The target was ClpS, the ATP-dependent Clp protease adapter protein of the Rhizobium/Agrobacterium group, and the binder was a nanobody (VHH).

Target sequence: MPQKVIVGQPKVKTRPKLEQPRLYKVILTNDDYTPREFVTIVLKAVFRMSEETGNRVMMTAHRFGSAVVVVCTKDIAETKSTEANDLAKEAGFPLLFTIEPEE

Starting nanobody: DVQLVESGGGLVQPGGSLRLSCAASGFTFSIAIMGWFRQAPGKEREFIGAIIIKTGKTYYEVSEKGRFTISRDNSKNTLYLQMNSLRPEDTAVYYCAAFARPPGQPSTAYWGQGTLVTVSS

Predicted structure:
Amino acid sequence: MPQKVIVGQPKVKTRPKLEQPRLYKVILTNDDYTPREFVTIVLKAVFRMSEETGNRVMMTAHRFGSAVVVVCTKDIAETKSTEANDLAKEAGFPLLFTIEPEE
Amino acid sequence: DVQLVESGGGLVQPGGSLRLSCAASGFTFSIAIMGWFRQAPGKEREFIGAIIIKTGKTYYEVSEKGRFTISRDNSKNTLYLQMNSLRPEDTAVYYCAAFARPPGQPSTAYWGQGTLVTVSS
């Protein structure tokens, strides 16, 4: 009988995060010009946030200058940040989402 | 000049329906992002939903659970809010908003003056 095996076992500990695919943070940068209501629309439209999560993200960005919106694969992070930035540009706001590797 | 003029408010019985209109001018309607908000006496302004006019894609505050529908008519530069199954708690002034950059004016939120909806026996 073929035996199952533990898949995905780490082989070498070269870094604290051994077994996971590279993930990317999408980061919202605070600004003083974009209306709060527009930021809410973008967070709900592009990132599918609940009201509670969206408010927490906006409060964090306001207080600390930026906030992590989501952690996901590079392709998704690029797609979502581009969509969000395009909405802001179309409306004429300086709202900015960037991405960076989680490590 | 950006102008947003809401209409269609009034007195309605619980369980009833109303359709609000927002006539827009002074900016390029077809590329705007627009929304509906409301404010009950003594409460903060509350998000209802939004629409990306270009695509027709809509987003709603979760608590509205299909009672409210946002639509637009590009030929009339008009935004609509269809409200069904109205409750006394829906009593508020309803505002439309546009998030746009009109020629020679700042990019900001533009607001209408509001239309009163009263849900009462």

The site on ClpS comprised the helical residues Glu37, Phe38, Ile41, Lys44, Ala45, Val46, Glu51, Glu83, Leu87, Glu90 and Ala91, together with the loop residues Pro35, Arg48, Gly92 and Phe93. Numbering ran sequentially along each chain and followed no antibody scheme. Every structure and every effect on binding reported here was computed, and none was measured experimentally. Each trial was built on and compared with the incumbent, the best design up to that point.

## Trial 1: position 108

With valine in place of Thr108 in CDR3, computed binding went down sharply. The threonine had only grazed target Pro35 and Phe93, yet the variant could not be placed reliably on ClpS. Valine has nearly the same shape but no hydroxyl, so that group may have supported the loop; the contacts alone did not explain the loss.

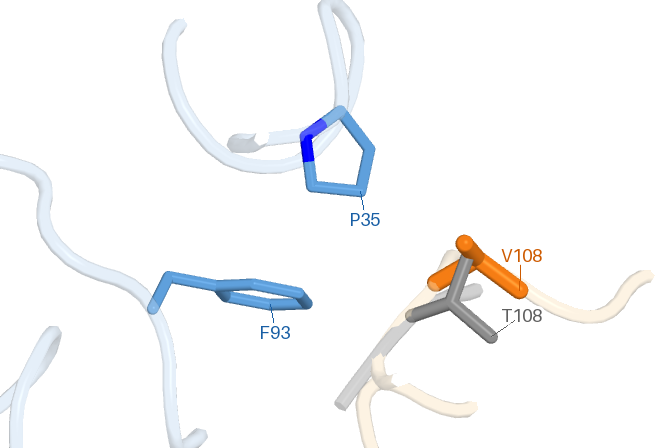
Valine (orange) in place of Thr108 (gray), with target Pro35 and Phe93 in blue. Here and below, any dashes link polar atoms that lie close in one sampled model; the description keeps to bonds found in a majority of the models.

## Trial 2: positions 33 and 101

Leucine in place of Ile33 in CDR1, together with phenylalanine in place of Arg101 in CDR3, was expected to reduce affinity greatly. Ile33 had rested against target Phe38 and Leu87, while Arg101 had only skimmed Ala91 and Gly92. No dependable bound arrangement emerged. Altered branching at a hydrophobic contact or a new ring at the rim could have been responsible, but the two were not separated.

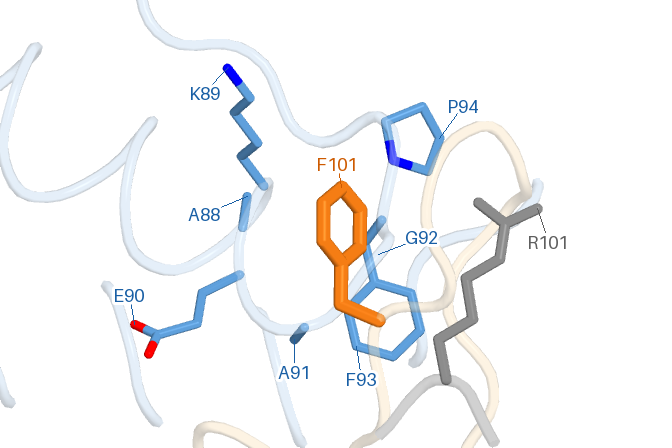
Phenylalanine in place of Arg101, overlaid on the incumbent's pose, with target residues Ala88 to Pro94.

## Trial 3: position 59

Computed binding went down with methionine in place of Tyr59 in CDR2. The tyrosine had lain against target Ala45, and the variant's position on ClpS was uncertain. A flexible chain probably covered the surface around this small helical residue less well than a flat, rigid ring.

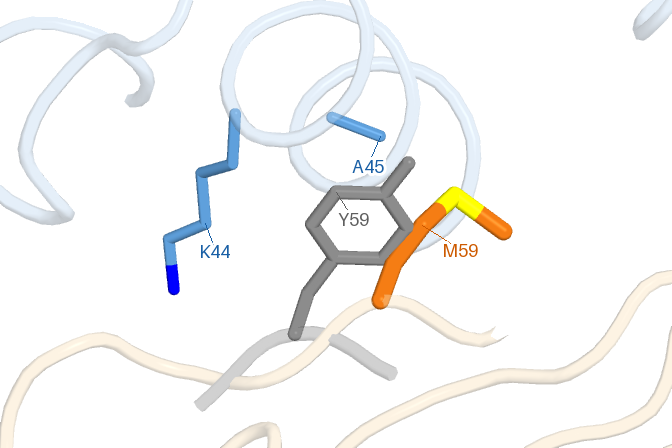
Methionine in place of Tyr59, with target Lys44 and Ala45.

## Trial 4: position 50

Valine in place of Ala50 in CDR2 sent computed binding far down. The alanine methyl had met target Ile41, which binder Phe47 and Phe99 also contacted, and the variant yielded no trustworthy complex. Although valine is more hydrophobic, there was probably no room for its branched side chain.

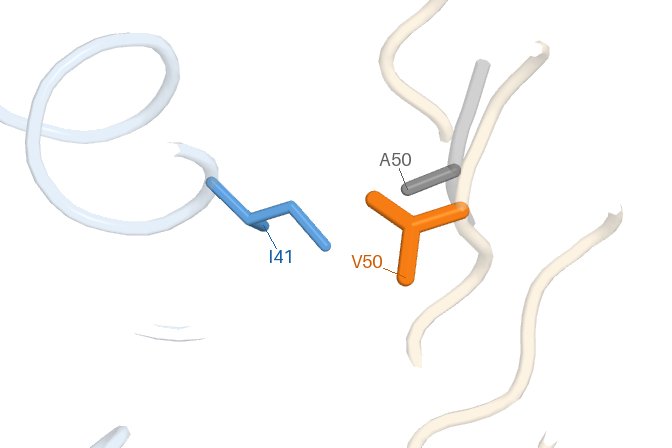
Valine in place of Ala50, with target Ile41.

## Trial 5: position 54

Arginine in place of Lys54 in CDR2 was expected to reduce affinity. The lysine had formed a salt bridge with target Glu90, whereas the arginine variant had no well-defined binding mode. Since the charge was preserved, the longer, broader side chain may have fitted this particular CDR2 poorly.

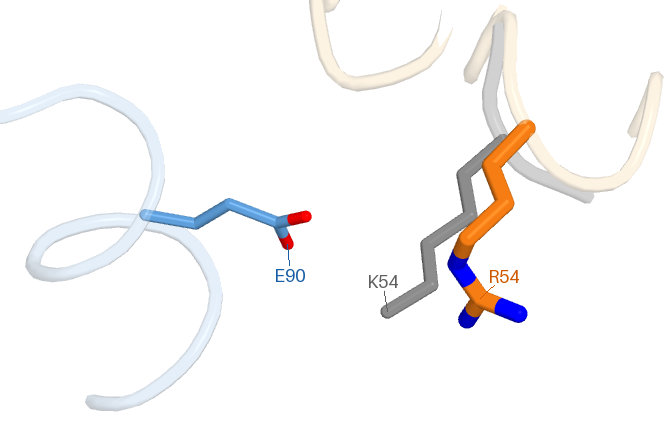
Arginine in place of Lys54, superimposed on the incumbent's pose, with target Glu90.

## Trial 6: positions 107 and 108

With tryptophan in place of Ser107 and tyrosine in place of Thr108, both in CDR3, computed binding went down. Ser107 had nestled against target Gly92 and Phe93, hydrogen bonding to the Gly92 backbone, while Thr108 made only marginal contact. The variant could not be positioned with confidence. Large rings may have obstructed the close approach of the loops, though neither substitution was tested alone.

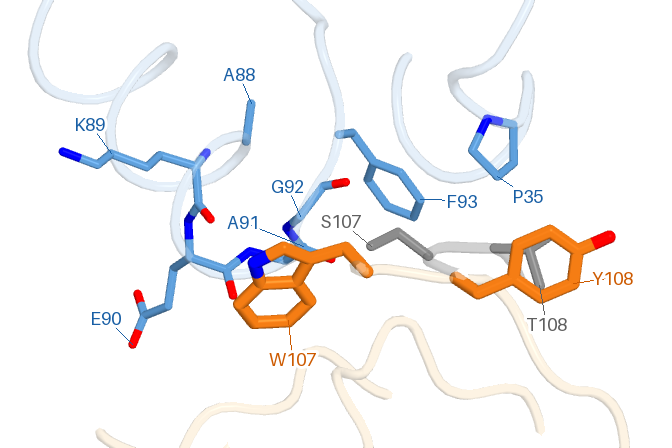
Tryptophan in place of Ser107 and tyrosine in place of Thr108, overlaid on the incumbent's pose, with target Pro35 and Ala88 to Phe93.

## Trial 7: positions 54 and 59

Arginine in place of Lys54, combined with tryptophan in place of Tyr59, was expected to reduce affinity severely. The original residues had engaged target Glu90 and Ala45, respectively, and no reliable complex was obtained after the substitutions. The loss exceeded that with arginine alone, suggesting that the larger indole was a poor replacement for tyrosine in this background.

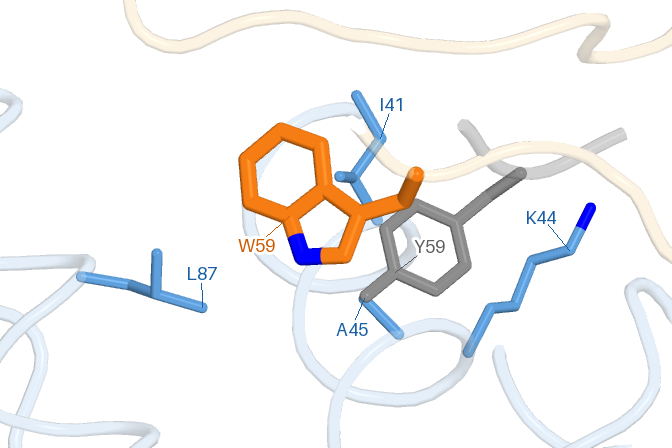
Tryptophan in place of Tyr59, with target Ile41, Lys44, Ala45 and Leu87.

## Trial 8: position 59

Computed binding went down steeply with arginine in place of Tyr59. The ring that had covered target Ala45 was gone, and the binding geometry was unresolved. A positive charge near target Lys44 and Arg48 may have added repulsion to the loss of packing.

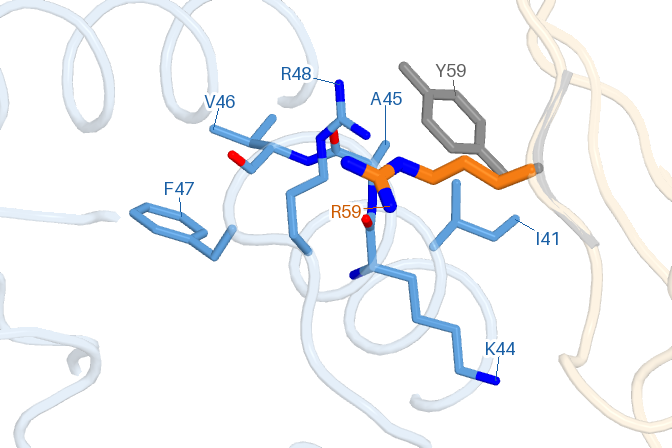
Arginine in place of Tyr59, laid onto the incumbent's pose, with target Ile41 and Lys44 to Arg48.

## Trial 9: position 59

Glutamine in place of Tyr59 was expected to reduce affinity substantially. The contact with target Ala45 gave way to an uncertain complex. Glutamine is neutral, so charge could not account for all the losses here. The milder result with methionine suggested a need for nonpolar surface, best supplied in the shape of tyrosine. The starting design remained the incumbent.

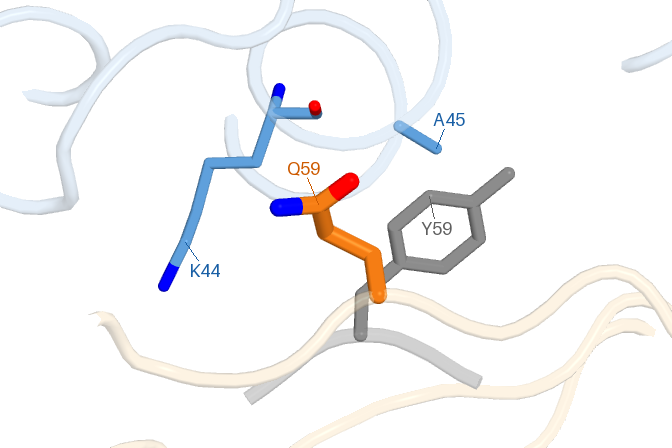
Glutamine in place of Tyr59, with target Lys44 and Ala45.

## Trial 10: position 52

With valine in place of Ile52 in CDR2, computed binding went up. Isoleucine had pressed against target Leu87, whereas the shorter valine only brushed Leu87 and Glu90. Elsewhere, binder Phe37 gained contact with target Ile41 and binder Lys57 formed a salt bridge with target Glu83, although binder Glu44 came near the like-charged target Glu51. Trimming the side chain apparently let the wider interface settle more favorably. This variant became the incumbent.

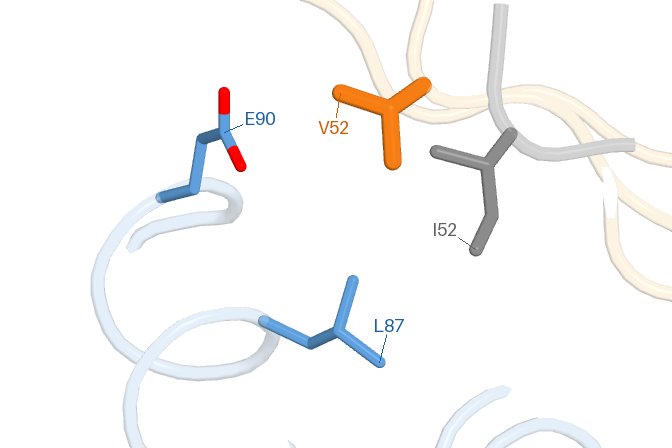
Valine in place of Ile52, with target Leu87 and Glu90.

## Trial 11: position 99

Serine in place of Phe99 in CDR3 drove computed binding far down. The phenyl ring had lain among target Glu37, Phe38, Ile41 and Phe93, and without it the nanobody had no convincing placement. A small polar residue presumably left this largely hydrophobic patch unfilled.

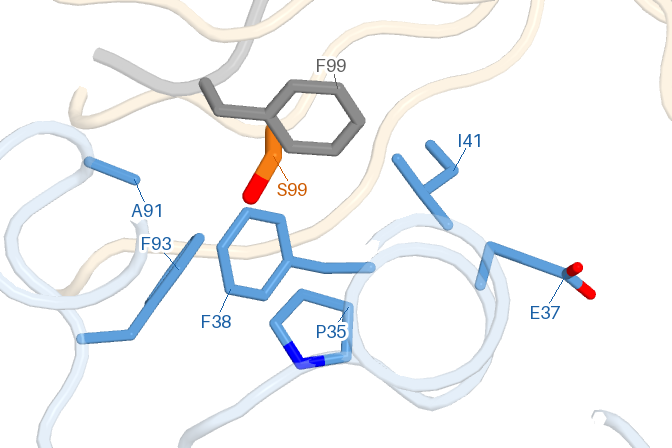
Serine in place of Phe99, with target Pro35, Glu37, Phe38, Ile41, Ala91 and Phe93.

## Trial 12: position 54

Arginine in place of Lys54, now alongside Val52, was expected to enhance affinity. In this incumbent the lysine scarcely reached target Glu90. Arginine restored the salt bridge, and binder Val52 also closed against Glu90. The same substitution had been unfavorable with Ile52 in trial 5, which suggested that its extra reach helped only once the interface had adjusted to valine. Arg54 was carried forward with Val52.

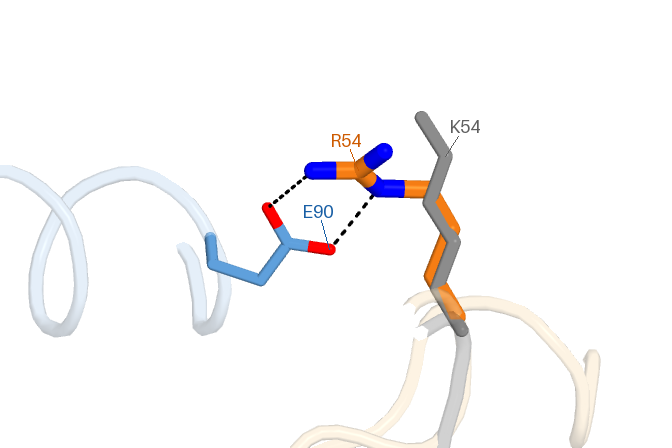
Arginine in place of Lys54, with target Glu90.

## Trial 13: position 107

Computed binding went down markedly with valine in place of Ser107. In the incumbent, serine hydrogen bonded to the backbone of target Ala91 and sat against Gly92 and Phe93. Valine retained only the Phe93 contact, and binder Tyr59 lost its packing against target Val46 and Glu83. A branched side chain with no hydroxyl seemed ill suited to the exposed backbone of this target loop.

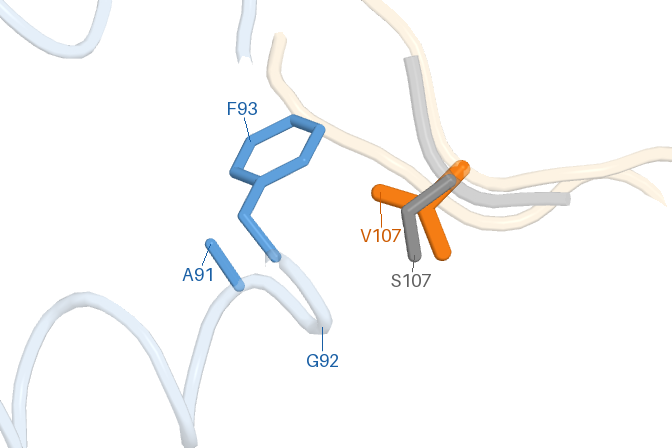
Valine in place of Ser107, with target Ala91, Gly92 and Phe93.

## Trial 14: position 99

Leucine in place of Phe99 was expected to reduce affinity greatly. Leucine kept target Phe38 and Phe93 and reached Pro35, but gave up Glu37 and Ile41. Binder Phe37 also lost those same partners, and binder Ile33 parted from target Glu90. A new contact between binder Ala109 and target Glu37 did not compensate. Hydrophobicity without the ring's length and flat face appeared insufficient.

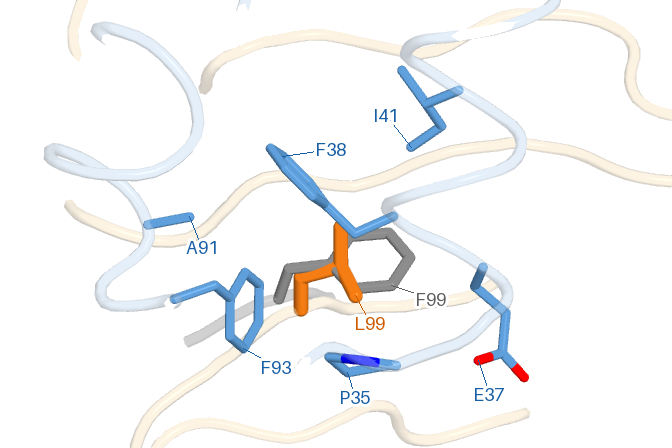
Leucine in place of Phe99, with target Pro35, Glu37, Phe38, Ile41, Ala91 and Phe93.

## Trial 15: position 107

With aspartate in place of Ser107, computed binding went down by a wide margin. Serine had bonded to the target Ala91 backbone, but the variant gave no credible bound structure. A charged carboxylate cannot donate a hydrogen bond to a backbone carbonyl and is costly to bury, which probably made it a poor match beside target Gly92 and Phe93.

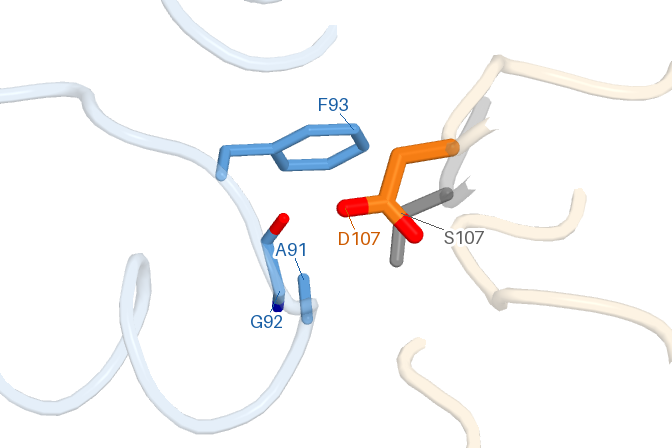
Aspartate in place of Ser107, superimposed on the incumbent's pose, with target Ala91, Gly92 and Phe93.

## Trial 16: positions 31 and 105

Threonine in place of Ile31 in CDR1 and serine in place of Gln105 in CDR3 were together expected to enhance affinity. Position 31 touched target Glu90 only lightly before and after, and position 105 had no persistent target contact in either design. Binder Tyr59 lost its contact with target Val46. The contacts did not explain the gain, and neither substitution could be credited alone. Both joined the incumbent.

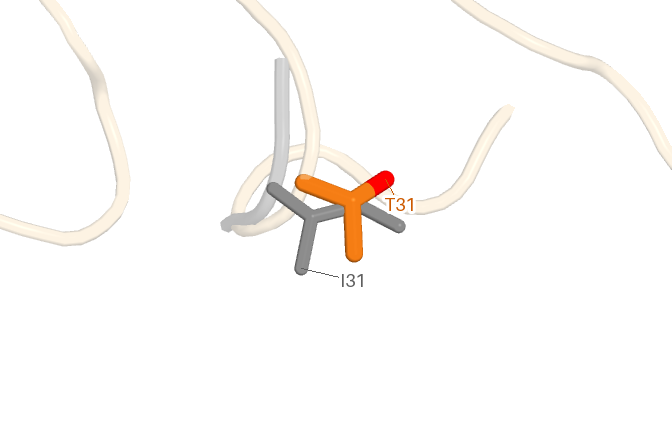
Threonine in place of Ile31, with no target residue near enough to be drawn.

## Trial 17: position 99

Valine in place of Phe99 brought computed binding down sharply. Valine still met target Phe38 and Phe93 but no longer reached Glu37 or Ile41, and the nanobody shifted on the target. Binder Ile33 and Phe37 lost contact with target Glu90 and Glu37, respectively, and binder Tyr59 lost its hydrogen bond to target Glu83. Like serine and leucine, valine seemed unable to span the patch that the ring had covered. The incumbent was retained.

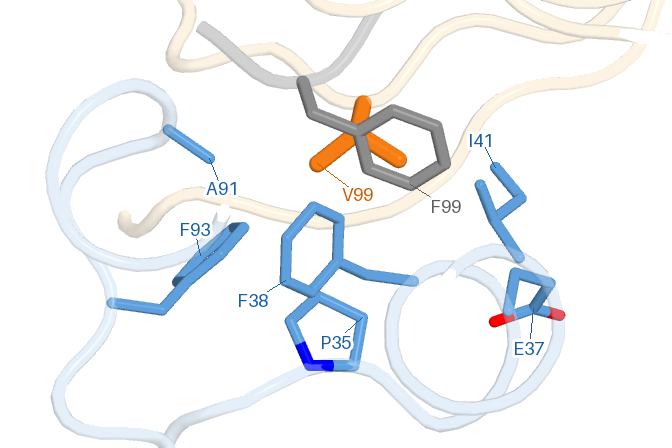
Valine in place of Phe99, with target Pro35, Glu37, Phe38, Ile41, Ala91 and Phe93.

## Final design and target preferences

The best design carried threonine in place of Ile31, valine in place of Ile52, arginine in place of Lys54 and serine in place of Gln105. Its computed binding was far above that of the start, and its interface was predicted with confidence.

Final nanobody: DVQLVESGGGLVQPGGSLRLSCAASGFTFSTAIMGWFRQAPGKEREFIGAIVIRTGKTYYEVSEKGRFTISRDNSKNTLYLQMNSLRPEDTAVYYCAAFARPPGSPSTAYWGQGTLVTVSS

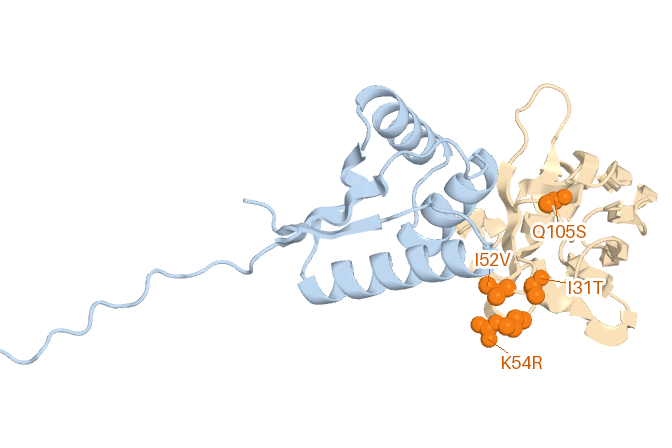
The whole final complex, with ClpS in pale blue, the nanobody in pale orange and the side chains that differ from the start as orange spheres.

The predictions favored a closely fitted hydrophobic center. Binder Phe99 spanned target Glu37, Phe38, Ile41 and Phe93, binder Ile33 covered Phe38, Leu87, Glu90 and Ala91, and the small binder Ala50 lay against Ile41. Binder Tyr59 combined packing against target Ala45 and Leu87 with a hydrogen bond to Glu83. The nanobody's framework residues Phe37, Phe47 and Trp111 extended this surface along the target helix from Glu37 to Ala45, and its Ala109 met target Pro35, although none of these was varied.

Around that center, the predictions favored complementary polar groups. Binder Arg54, Lys57 and Glu61 formed salt bridges with target Glu90, Glu83 and Lys44, respectively. Binder Ser107 hydrogen bonded to the target Ala91 backbone, while target Arg48 bonded to the backbone of binder Tyr60 and rested against binder Val62.

Among the residues tried, predicted affinity was best served by phenylalanine at binder position 99, tyrosine at 59, alanine at 50, serine at 107, threonine at 108, and valine at 52 paired with arginine at 54. The predictions argued against smaller, nonaromatic residues at 99, flexible or charged replacements at 59, added bulk at 50, loss of the small hydroxyl side chains at 107 and 108, and arginine at 54 while isoleucine remained at 52.